The target was a BON domain-containing protein from Burkholderiaceae. The site modelled for the nanobody lay where a helix, a short loop and a β-strand followed one another, with a second strand close by. Every structure and every effect on binding described here was computed, and none was measured.

Target sequence: MAQPGEASGSSASTSVPEAASVPSQKAIRAADRKLVRKVSQALARTKGLNSTRLIVRARSGDITLLGSVTDAGQIPIAVDAAQRVDGVKSVRNEIRVDEQRL

Starting nanobody, numbered sequentially rather than by an antibody scheme: EVQLVESGGGLVKPGGSLRLSCAASGFTFSSYSMAWFRQAPGKEREFVSAISASGYARYADSVKGRFTISRDNAKNSLYLQMNSLRAEDTAVYYCARVAGGYVSIYDEHYAYWGQGTLVTVSS

Here is the predicted structure of the unmutated complex.
Amino acid sequence: MAQPGEASGSSASTSVPEAASVPSQKAIRAADRKLVRKVSQALARTKGLNSTRLIVRARSGDITLLGSVTDAGQIPIAVDAAQRVDGVKSVRNEIRVDEQRL
Amino acid sequence: EVQLVESGGGLVKPGGSLRLSCAASGFTFSSYSMAWFRQAPGKEREFVSAISASGYARYADSVKGRFTISRDNAKNSLYLQMNSLRAEDTAVYYCARVAGGYVSIYDEHYAYWGQGTLVTVSS
């Protein structure tokens, strides 16, 4: 009975009372905005990837990639580019392939 | 059904080396990120290394420079070469596959797990 779904990360900032080490909500949002910019820039510079319809969401190092690409082979390219950015702890793929083109 | 079977664990002296293998079946191996995690007695399971479907590797800071993850898509196999082993590397090592569209250092993003192989580093 393995428990792979146990919370092993620190996303729940309230579980360990490390006084004064908990960032403010303002600081969290600023760090998230900065990470979105870094990841978006990395995607835009990536050869083989049309990032114009991609959307990046960041929360405390956890990236979600949304939007669409026209070719499924671009998805692993986008995921790899995002995870190379310093500060990224996970990348969740929610990118769709636009199958209605033809 | 997805199956992951680890092998290669054992007893080794500090400074020694081991190579772990994970045989995968029941899914298109080449399409998924794969990872190694470990759990020492009384501790939480922790991330060791991951390799994306495209071959991009990540490592926990504690193992970087000593461990090398690799995959052989033709053999549906994942590997972990462990060099310069230390007592703190003693743990059960688990092979894991992501739950669909993730690459992650978090064990909660992994849906399938092997039963583990024990590595003991002791004088």
């Amino acid at each position: 009975m393995a428990q792979p779904g146990e919370a092993s990360g620190s996303s729940a900032s309230t579980s360990v009372p490390e006084a004064a080490s908990v960032p403010s909500q303002k600081a969290i949002r600023a760090a998230d905005r900065k990470l979105v910019r870094k990841v978006s820039q990395a995607l835009a510079r990536t050869k083989g990837l049309n990032s114009t319809r991609l959307i990046v969401r960041a929360r405390s190092g956890d990236i979600t990639l949304l939007g669409s690409v026209t070719d499924a082979g671009q998805i692993p390219i986008a995921v790899d580019a995002a995870q190379r950015v310093d500060g990224v702890k996970s990348v969740r793929n929610e990118i769709r392939v636009d199958e209605q083109r033809l | 059904e997805v199956q992951l079977v680890e092998s290669g664990g054992g007893l080794v002296k500090p400074g020694g080396s081991l190579r772990l293998s994970c045989a995968a079946s029941g899914f298109t191996f080449s399409s998924y990120s794969m990872a190694w995690f470990r759990q020492a007695p009384g501790k939480e399971r922790e991330f060791v290394s991951a390799i994306s479907a495209s071959g991009y590797a990540r490592y926990a800071d504690s193992v970087k420079g000593r461990f090398t993850i690799s995959r052989d898509n033709a053999k549906n196999s994942l590997y972990l070469q462990m060099n310069s082993l230390r007592a703190e590397d003693t743990a059960v090592y688990y092979c894991a596959r992501v739950a669909g569209g993730y690459v992650s250092i978090y064990d909660e993003h992994y849906a399938y797990w092997g039963q583990g192989t024990l590595v003991t580093v002791s004088s």

In the starting model, the binder's CDR3 ran along the target strand, with Gly101, Val103 and Ile105 forming main-chain hydrogen bonds to target Asn93, Val91 and Lys89, respectively. CDR2 faced the helix and loop, where binder Ser52 and Ser54 hydrogen-bonded to target Asp80. Each candidate was built from and compared with the best design so far, called the incumbent.

Candidate 1 made the change Ser52Thr, at one of the CDR2 serines bonded to target Asp80. It ranked worse than the starting design, and no reliable bound arrangement emerged. Threonine keeps the hydroxyl, so its extra methyl group may have crowded the site or turned that hydroxyl away from the carboxylate.

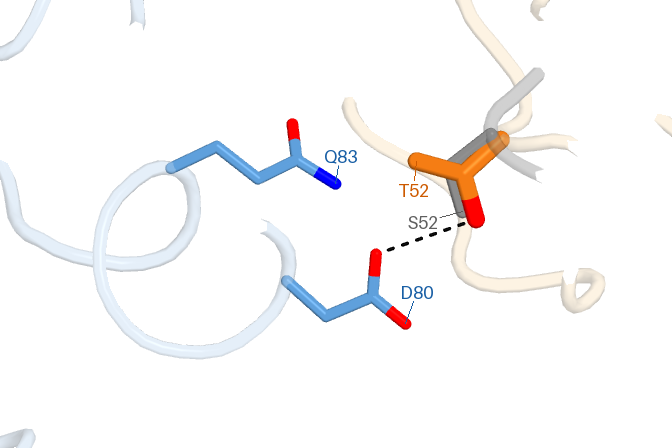
Ser52Thr beside target Asp80 and Gln83, with the old side chain in gray, the new one in orange and target residues in blue. The close-ups each come from a single predicted structure, whose polar contacts are dashed; the description keeps to bonds found in a majority of the models.

Candidate 2 combined Arg58Thr + Tyr102Trp + His109Thr. In CDR2, Arg58 had hydrogen-bonded to the backbone of target Val88, while in CDR3, Tyr102 had rested on target Arg92 and His109 had grazed target Ser90. The set was computed to be unfavorable and was dropped. The binder's placement became uncertain. Threonine at 58 was probably too short to reach the target loop, but the three effects could not be separated.

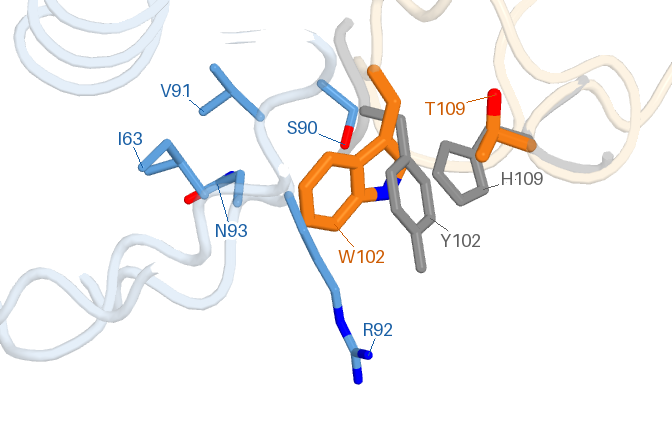
Tyr102Trp and His109Thr, overlaid on the incumbent's pose, near target Ser90, Val91, Arg92 and Asn93.

Candidate 3 carried Tyr56Phe, removing the hydroxyl from a CDR2 ring that lay against Gln83 and Arg84 of the target helix. This was predicted to be advantageous, and the candidate became the incumbent. Phe56 covered the same residues. The ring thus appeared to be the useful part, suited to the aliphatic stems of those side chains, whereas the hydroxyl may have cost desolvation without repaying it.

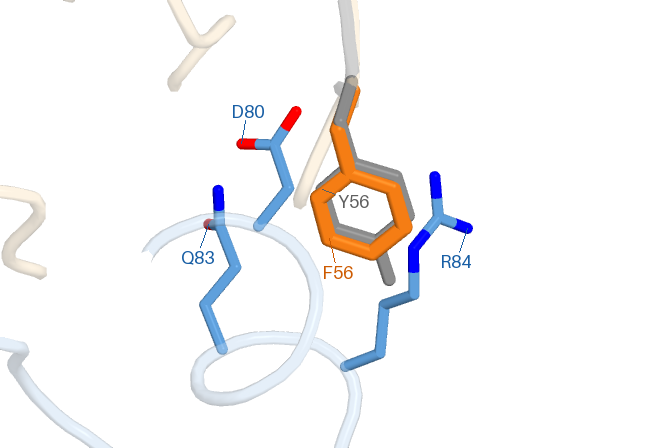
Tyr56Phe beside target Asp80, Gln83 and Arg84.

Candidate 4 altered CDR3 with Ala99Gln + Tyr106Lys + Ala111Asp. Neither alanine had touched the target consistently, but Tyr106 had hydrogen-bonded to target Asp62 and nestled against that residue, Lys89 and Ser90. The calculation strongly disfavored the candidate and gave no dependable complex. Loss of the tyrosine's contacts was a plausible cause, although the alanine replacements could also have disturbed the loop.

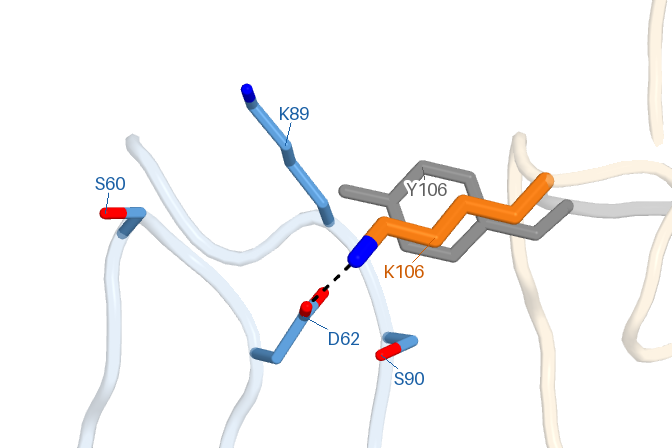
Tyr106Lys among target Ser60, Asp62, Lys89 and Ser90.

In candidate 5, Gly55Ser + Phe56Asp + Tyr106Lys replaced a CDR2 glycine with no lasting contact, the ring on the target helix and the tyrosine at target Asp62. It ranked far worse, and its binding mode was unresolved. Both aromatic side chains had given way to charged ones, which likely sacrificed packing at both places.

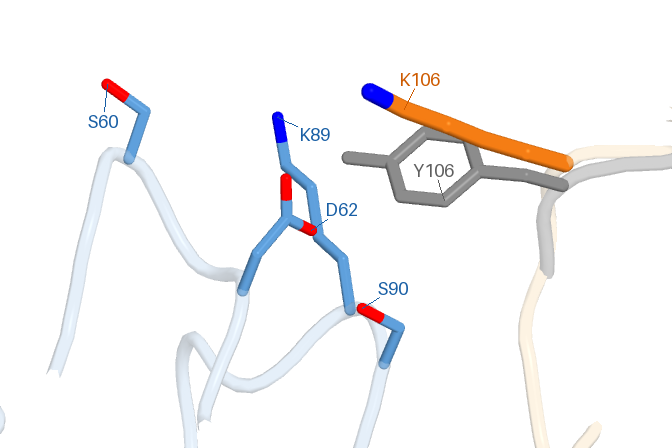
Tyr106Lys, overlaid on the incumbent's pose, near target Asp62, Lys89 and Ser90.

Candidate 6 paired Arg58Lys + Tyr106Lys. In the incumbent, Arg58 bonded to the backbone of target Val88 and Lys89, and Tyr106 still met target Asp62. The pair was expected to reduce affinity greatly. No trustworthy geometry was obtained, leaving it unclear from this candidate which lysine mattered more.

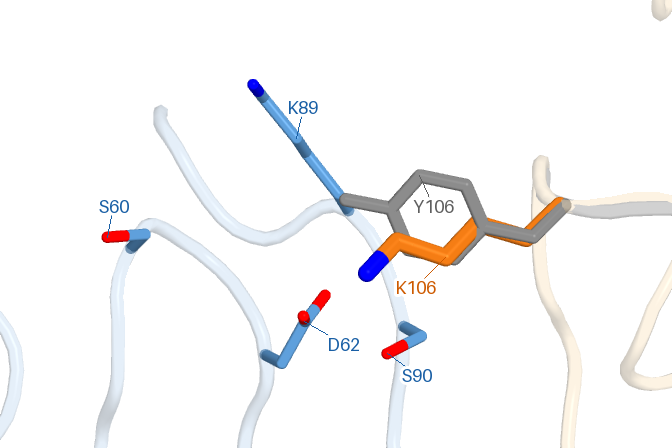
Target Asp62, Lys89 and Ser90 around Tyr106Lys, with the variant superimposed on the incumbent.

Candidate 7 contained Tyr106Lys alone, giving up the ring that touched target Asp62, Lys89 and Ser90. It was predicted to be severely damaging, and again the binder could not be placed with confidence. In this incumbent the single change sufficed for a large loss. Lysine can pair with aspartate, but the loop as it then stood may have needed the ring's broad contact to stay seated.

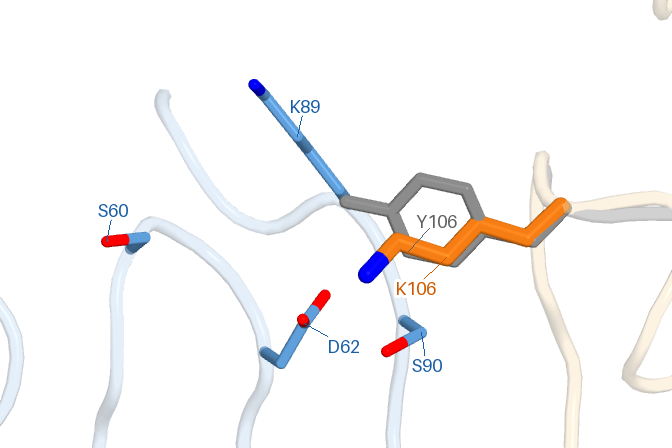
Tyr106Lys on the incumbent's pose, shown with target Ser60, Asp62, Lys89 and Ser90.

Candidate 8 introduced Ser31Asp + Arg58Lys, changing a CDR1 serine without a regular target partner and the arginine bonded to target Val88 and Lys89. It ranked worse. Asp31 found no partner either, and Lys58 bonded to the backbone of target Gln83 and Val88. Binder Val103 gained a backbone hydrogen bond to target Gln83 but left Val79, while binder Gly101 and Tyr102 lost their hold on target Asn93 and Arg92. The pattern suggested that CDR3 had shifted on the strand.

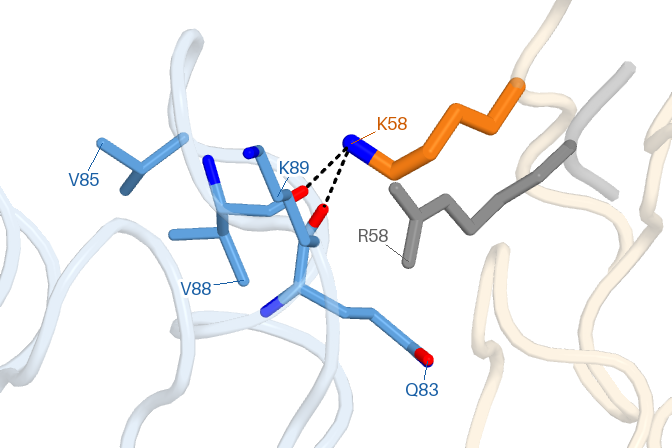
Arg58Lys near target Gln83, Val85, Val88 and Lys89.

Candidate 9 brought Phe56Ile + Ser104Thr, at the ring covering target Gln83 and Arg84 and the CDR3 serine lying against target Ser90. The result was computed to be highly unfavorable, with no well-defined complex. Both replacements branch at the β-carbon and might have fitted poorly where a flat ring and a small residue had sat, though neither was tested alone.

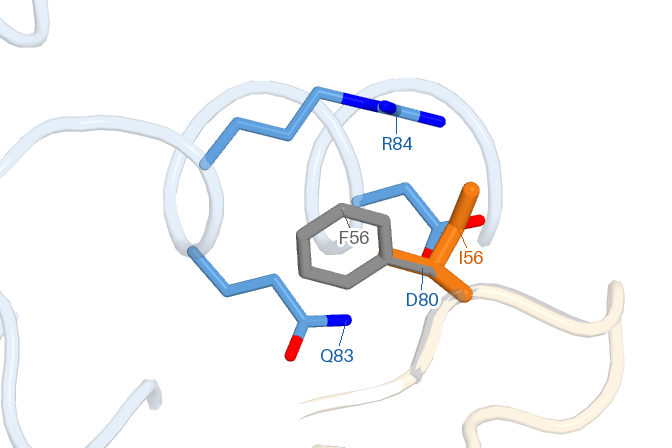
Phe56Ile, overlaid on the incumbent's pose, beside target Asp80, Gln83 and Arg84.

Candidate 10 isolated Arg58Lys, at the contact with the backbone of target Val88 and Lys89. It was disfavored by the calculation. Lys58 again bonded to target Gln83 and Val88. Binder Tyr102 picked up contact with target Val91, but Gly101 lost its bond to target Asn93 and Val103 parted from target Val79. Arginine's longer reach and forked hydrogen-bonding group may have helped set the angle at which CDR3 met the strand.

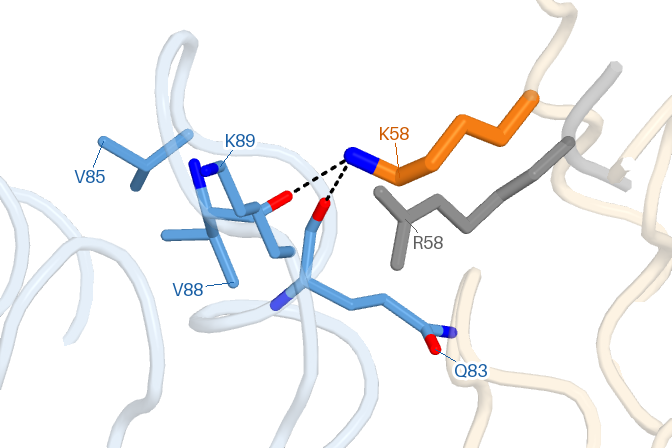
Target Gln83, Val88 and Lys89 around Arg58Lys.

Candidate 11 joined Ser33Ala + Tyr102Ile. Ser33 in CDR1 had made no persistent contact, and Tyr102 had leaned on target Arg92. The candidate ranked far worse and yielded no credible bound structure. An aromatic face suits an arginine side chain in a way isoleucine may not have matched, but a structural role for Ser33 remained possible.

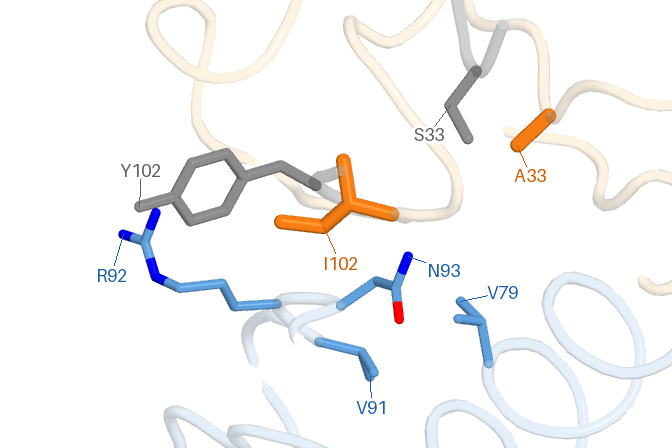
Tyr102Ile and Ser33Ala with target Val79, Val91, Arg92 and Asn93.

Candidate 12 combined Arg58Lys + Gly100Pro + Tyr106Lys. Arg58 had held the target loop, Tyr106 had touched target Asp62, Lys89 and Ser90, and Gly100 in CDR3 had made no stable contact. The combination was expected to enhance affinity greatly, and all three changes passed into the new incumbent. Lys106 formed a salt bridge with target Asp62 and lay against Lys89, while Lys58 bonded to the backbone of target Gln83 and Val88.

Pro100 had no stable target contact, yet it was the only difference from candidate 6, so it was decisive in this background. Proline restricts a backbone that glycine leaves flexible, and it probably held CDR3 in a shape that let Lys106 reach its partner. Its value without the lysines was not tested.

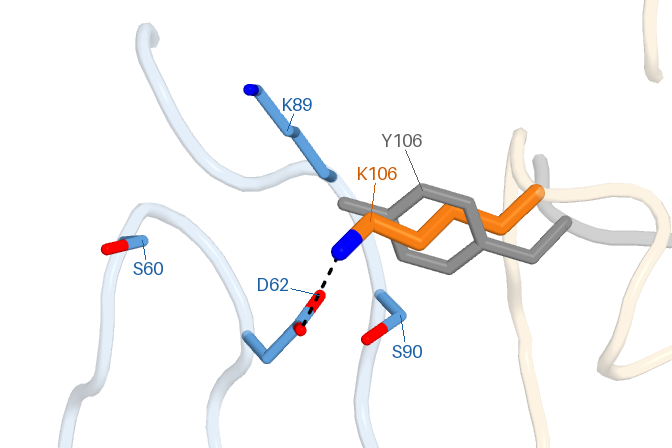
Tyr106Lys beside target Ser60, Asp62, Lys89 and Ser90.

Candidate 13 made the single change Phe56Ser, at the ring over target Gln83 and Arg84. This was predicted to be very damaging. Ser56 only brushed target Asp80, Gln83 and Arg84, which supported the view that the helix needed a broad surface against it.

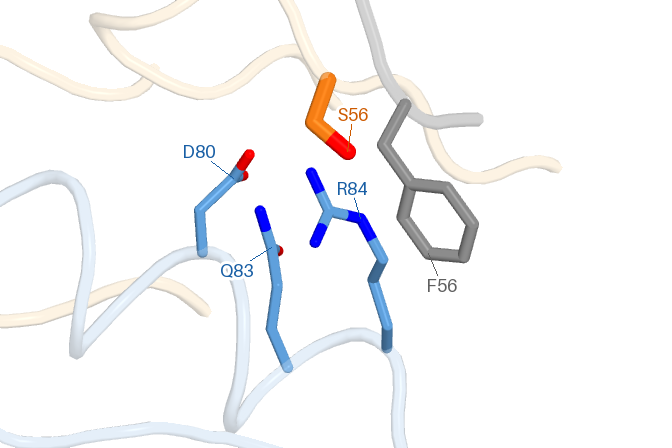
Phe56Ser beside target Asp80, Gln83 and Arg84.

Candidate 14 carried Phe56Leu + Val103Leu. Phe56 had covered the helix, and Val103 had fitted against target Val79 and Gln83 while pairing with the main chain of Val91. It ranked far worse, and the model settled on no clear interface. Hydrophobic character alone was apparently insufficient, with shape mattering at one position or both.

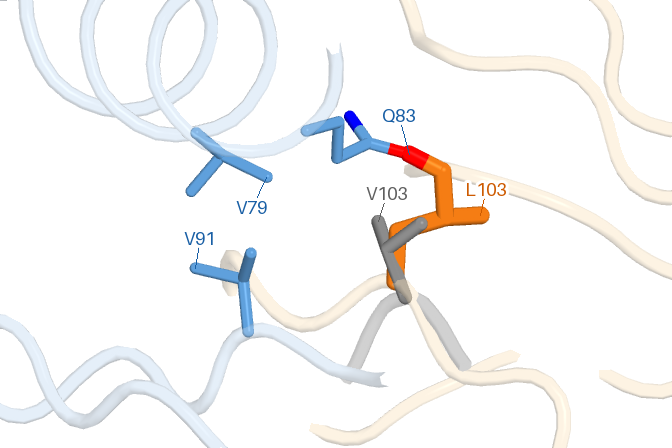
Val103Leu among target Val79, Gln83 and Val91.

Candidate 15 introduced Tyr102Leu, where the incumbent's tyrosine both lay on and hydrogen-bonded to target Arg92. The change was computed to be unfavorable. Leu102 kept the packing but could not form the hydrogen bond, and losing that bond or the aromatic face was the likely cost.

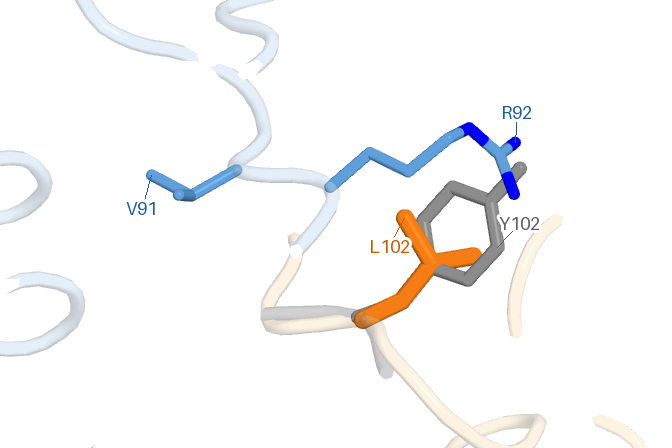
Tyr102Leu next to target Val91 and Arg92.

In candidate 16, Ser52Phe + Ile105Glu replaced a serine that now only skimmed target Asp80 and Gln83, and an isoleucine that met target Lys89 through both main chain and side chain. The calculation heavily disfavored the pair, leaving the binder's position in doubt. Phenylalanine may have been too bulky at 52, and any attraction between glutamate and target Lys89 evidently did not offset the losses.

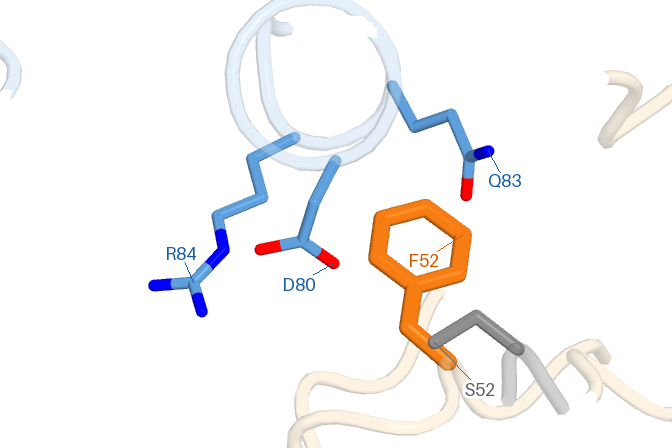
Ser52Phe near target Asp80, Gln83 and Arg84.

Candidate 17 paired Lys58Arg + Asp107Glu. Lys58 had bonded to the backbone of target Gln83 and Val88, and Asp107 in CDR3 had lacked a consistent contact. It ranked better and became the incumbent. Arg58 bonded to the backbone of target Val88, and Glu107 gained no steady partner. The contacts did not explain the gain. A preference for arginine agreed with candidate 10, but Glu107 could also have contributed.

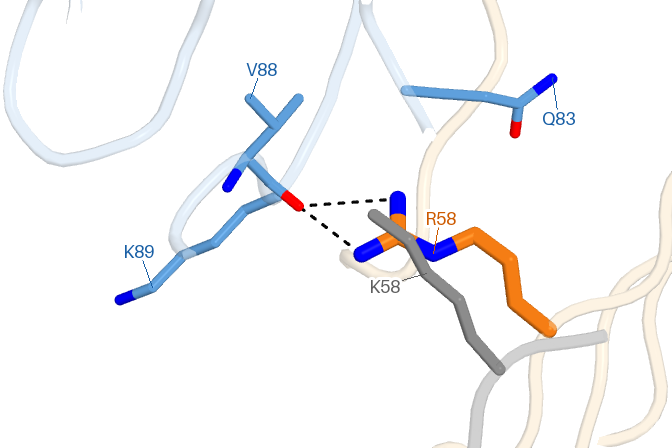
Lys58Arg near target Gln83, Val88 and Lys89.

Candidate 17 was the best design overall. It differed from the start by Tyr56Phe + Gly100Pro + Tyr106Lys + Asp107Glu, ranked far better than it, and had a confidently predicted interface.

Final sequence: EVQLVESGGGLVKPGGSLRLSCAASGFTFSSYSMAWFRQAPGKEREFVSAISASGFARYADSVKGRFTISRDNAKNSLYLQMNSLRAEDTAVYYCARVAPGYVSIKEEHYAYWGQGTLVTVSS

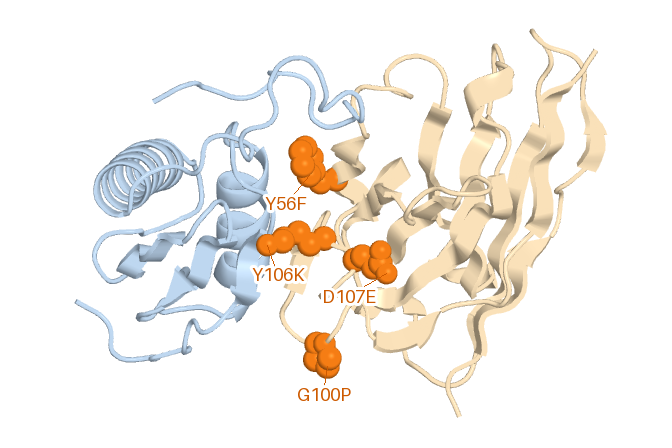
The final complex, with the target in pale blue, the binder in pale orange and side chains that differ from the start as orange spheres.

The predictions favored a binder whose CDR3 paired with the target backbone through Gly101, Val103 and Ile105, with Val103 against target Val79, Gln83 and Val91 and Ser104 against target Ser90. They preferred tyrosine at binder position 102, over target Arg92. In CDR2 they favored phenylalanine at 56 on the helix and arginine at 58 reaching the loop backbone, with serine retained at 52 and 54 near target Asp80. Lysine at 106, paired with target Asp62, was favored only alongside Pro100, and tyrosine was preferred while 100 remained glycine. The single changes to avoid were threonine at 52, serine at 56, lysine at 58, leucine at 102 and lysine at 106 without the proline. Aliphatic or acidic residues at 56 and replacements at 103 to 105 were disfavored too, but were seen only in combinations, so the case against each was less certain.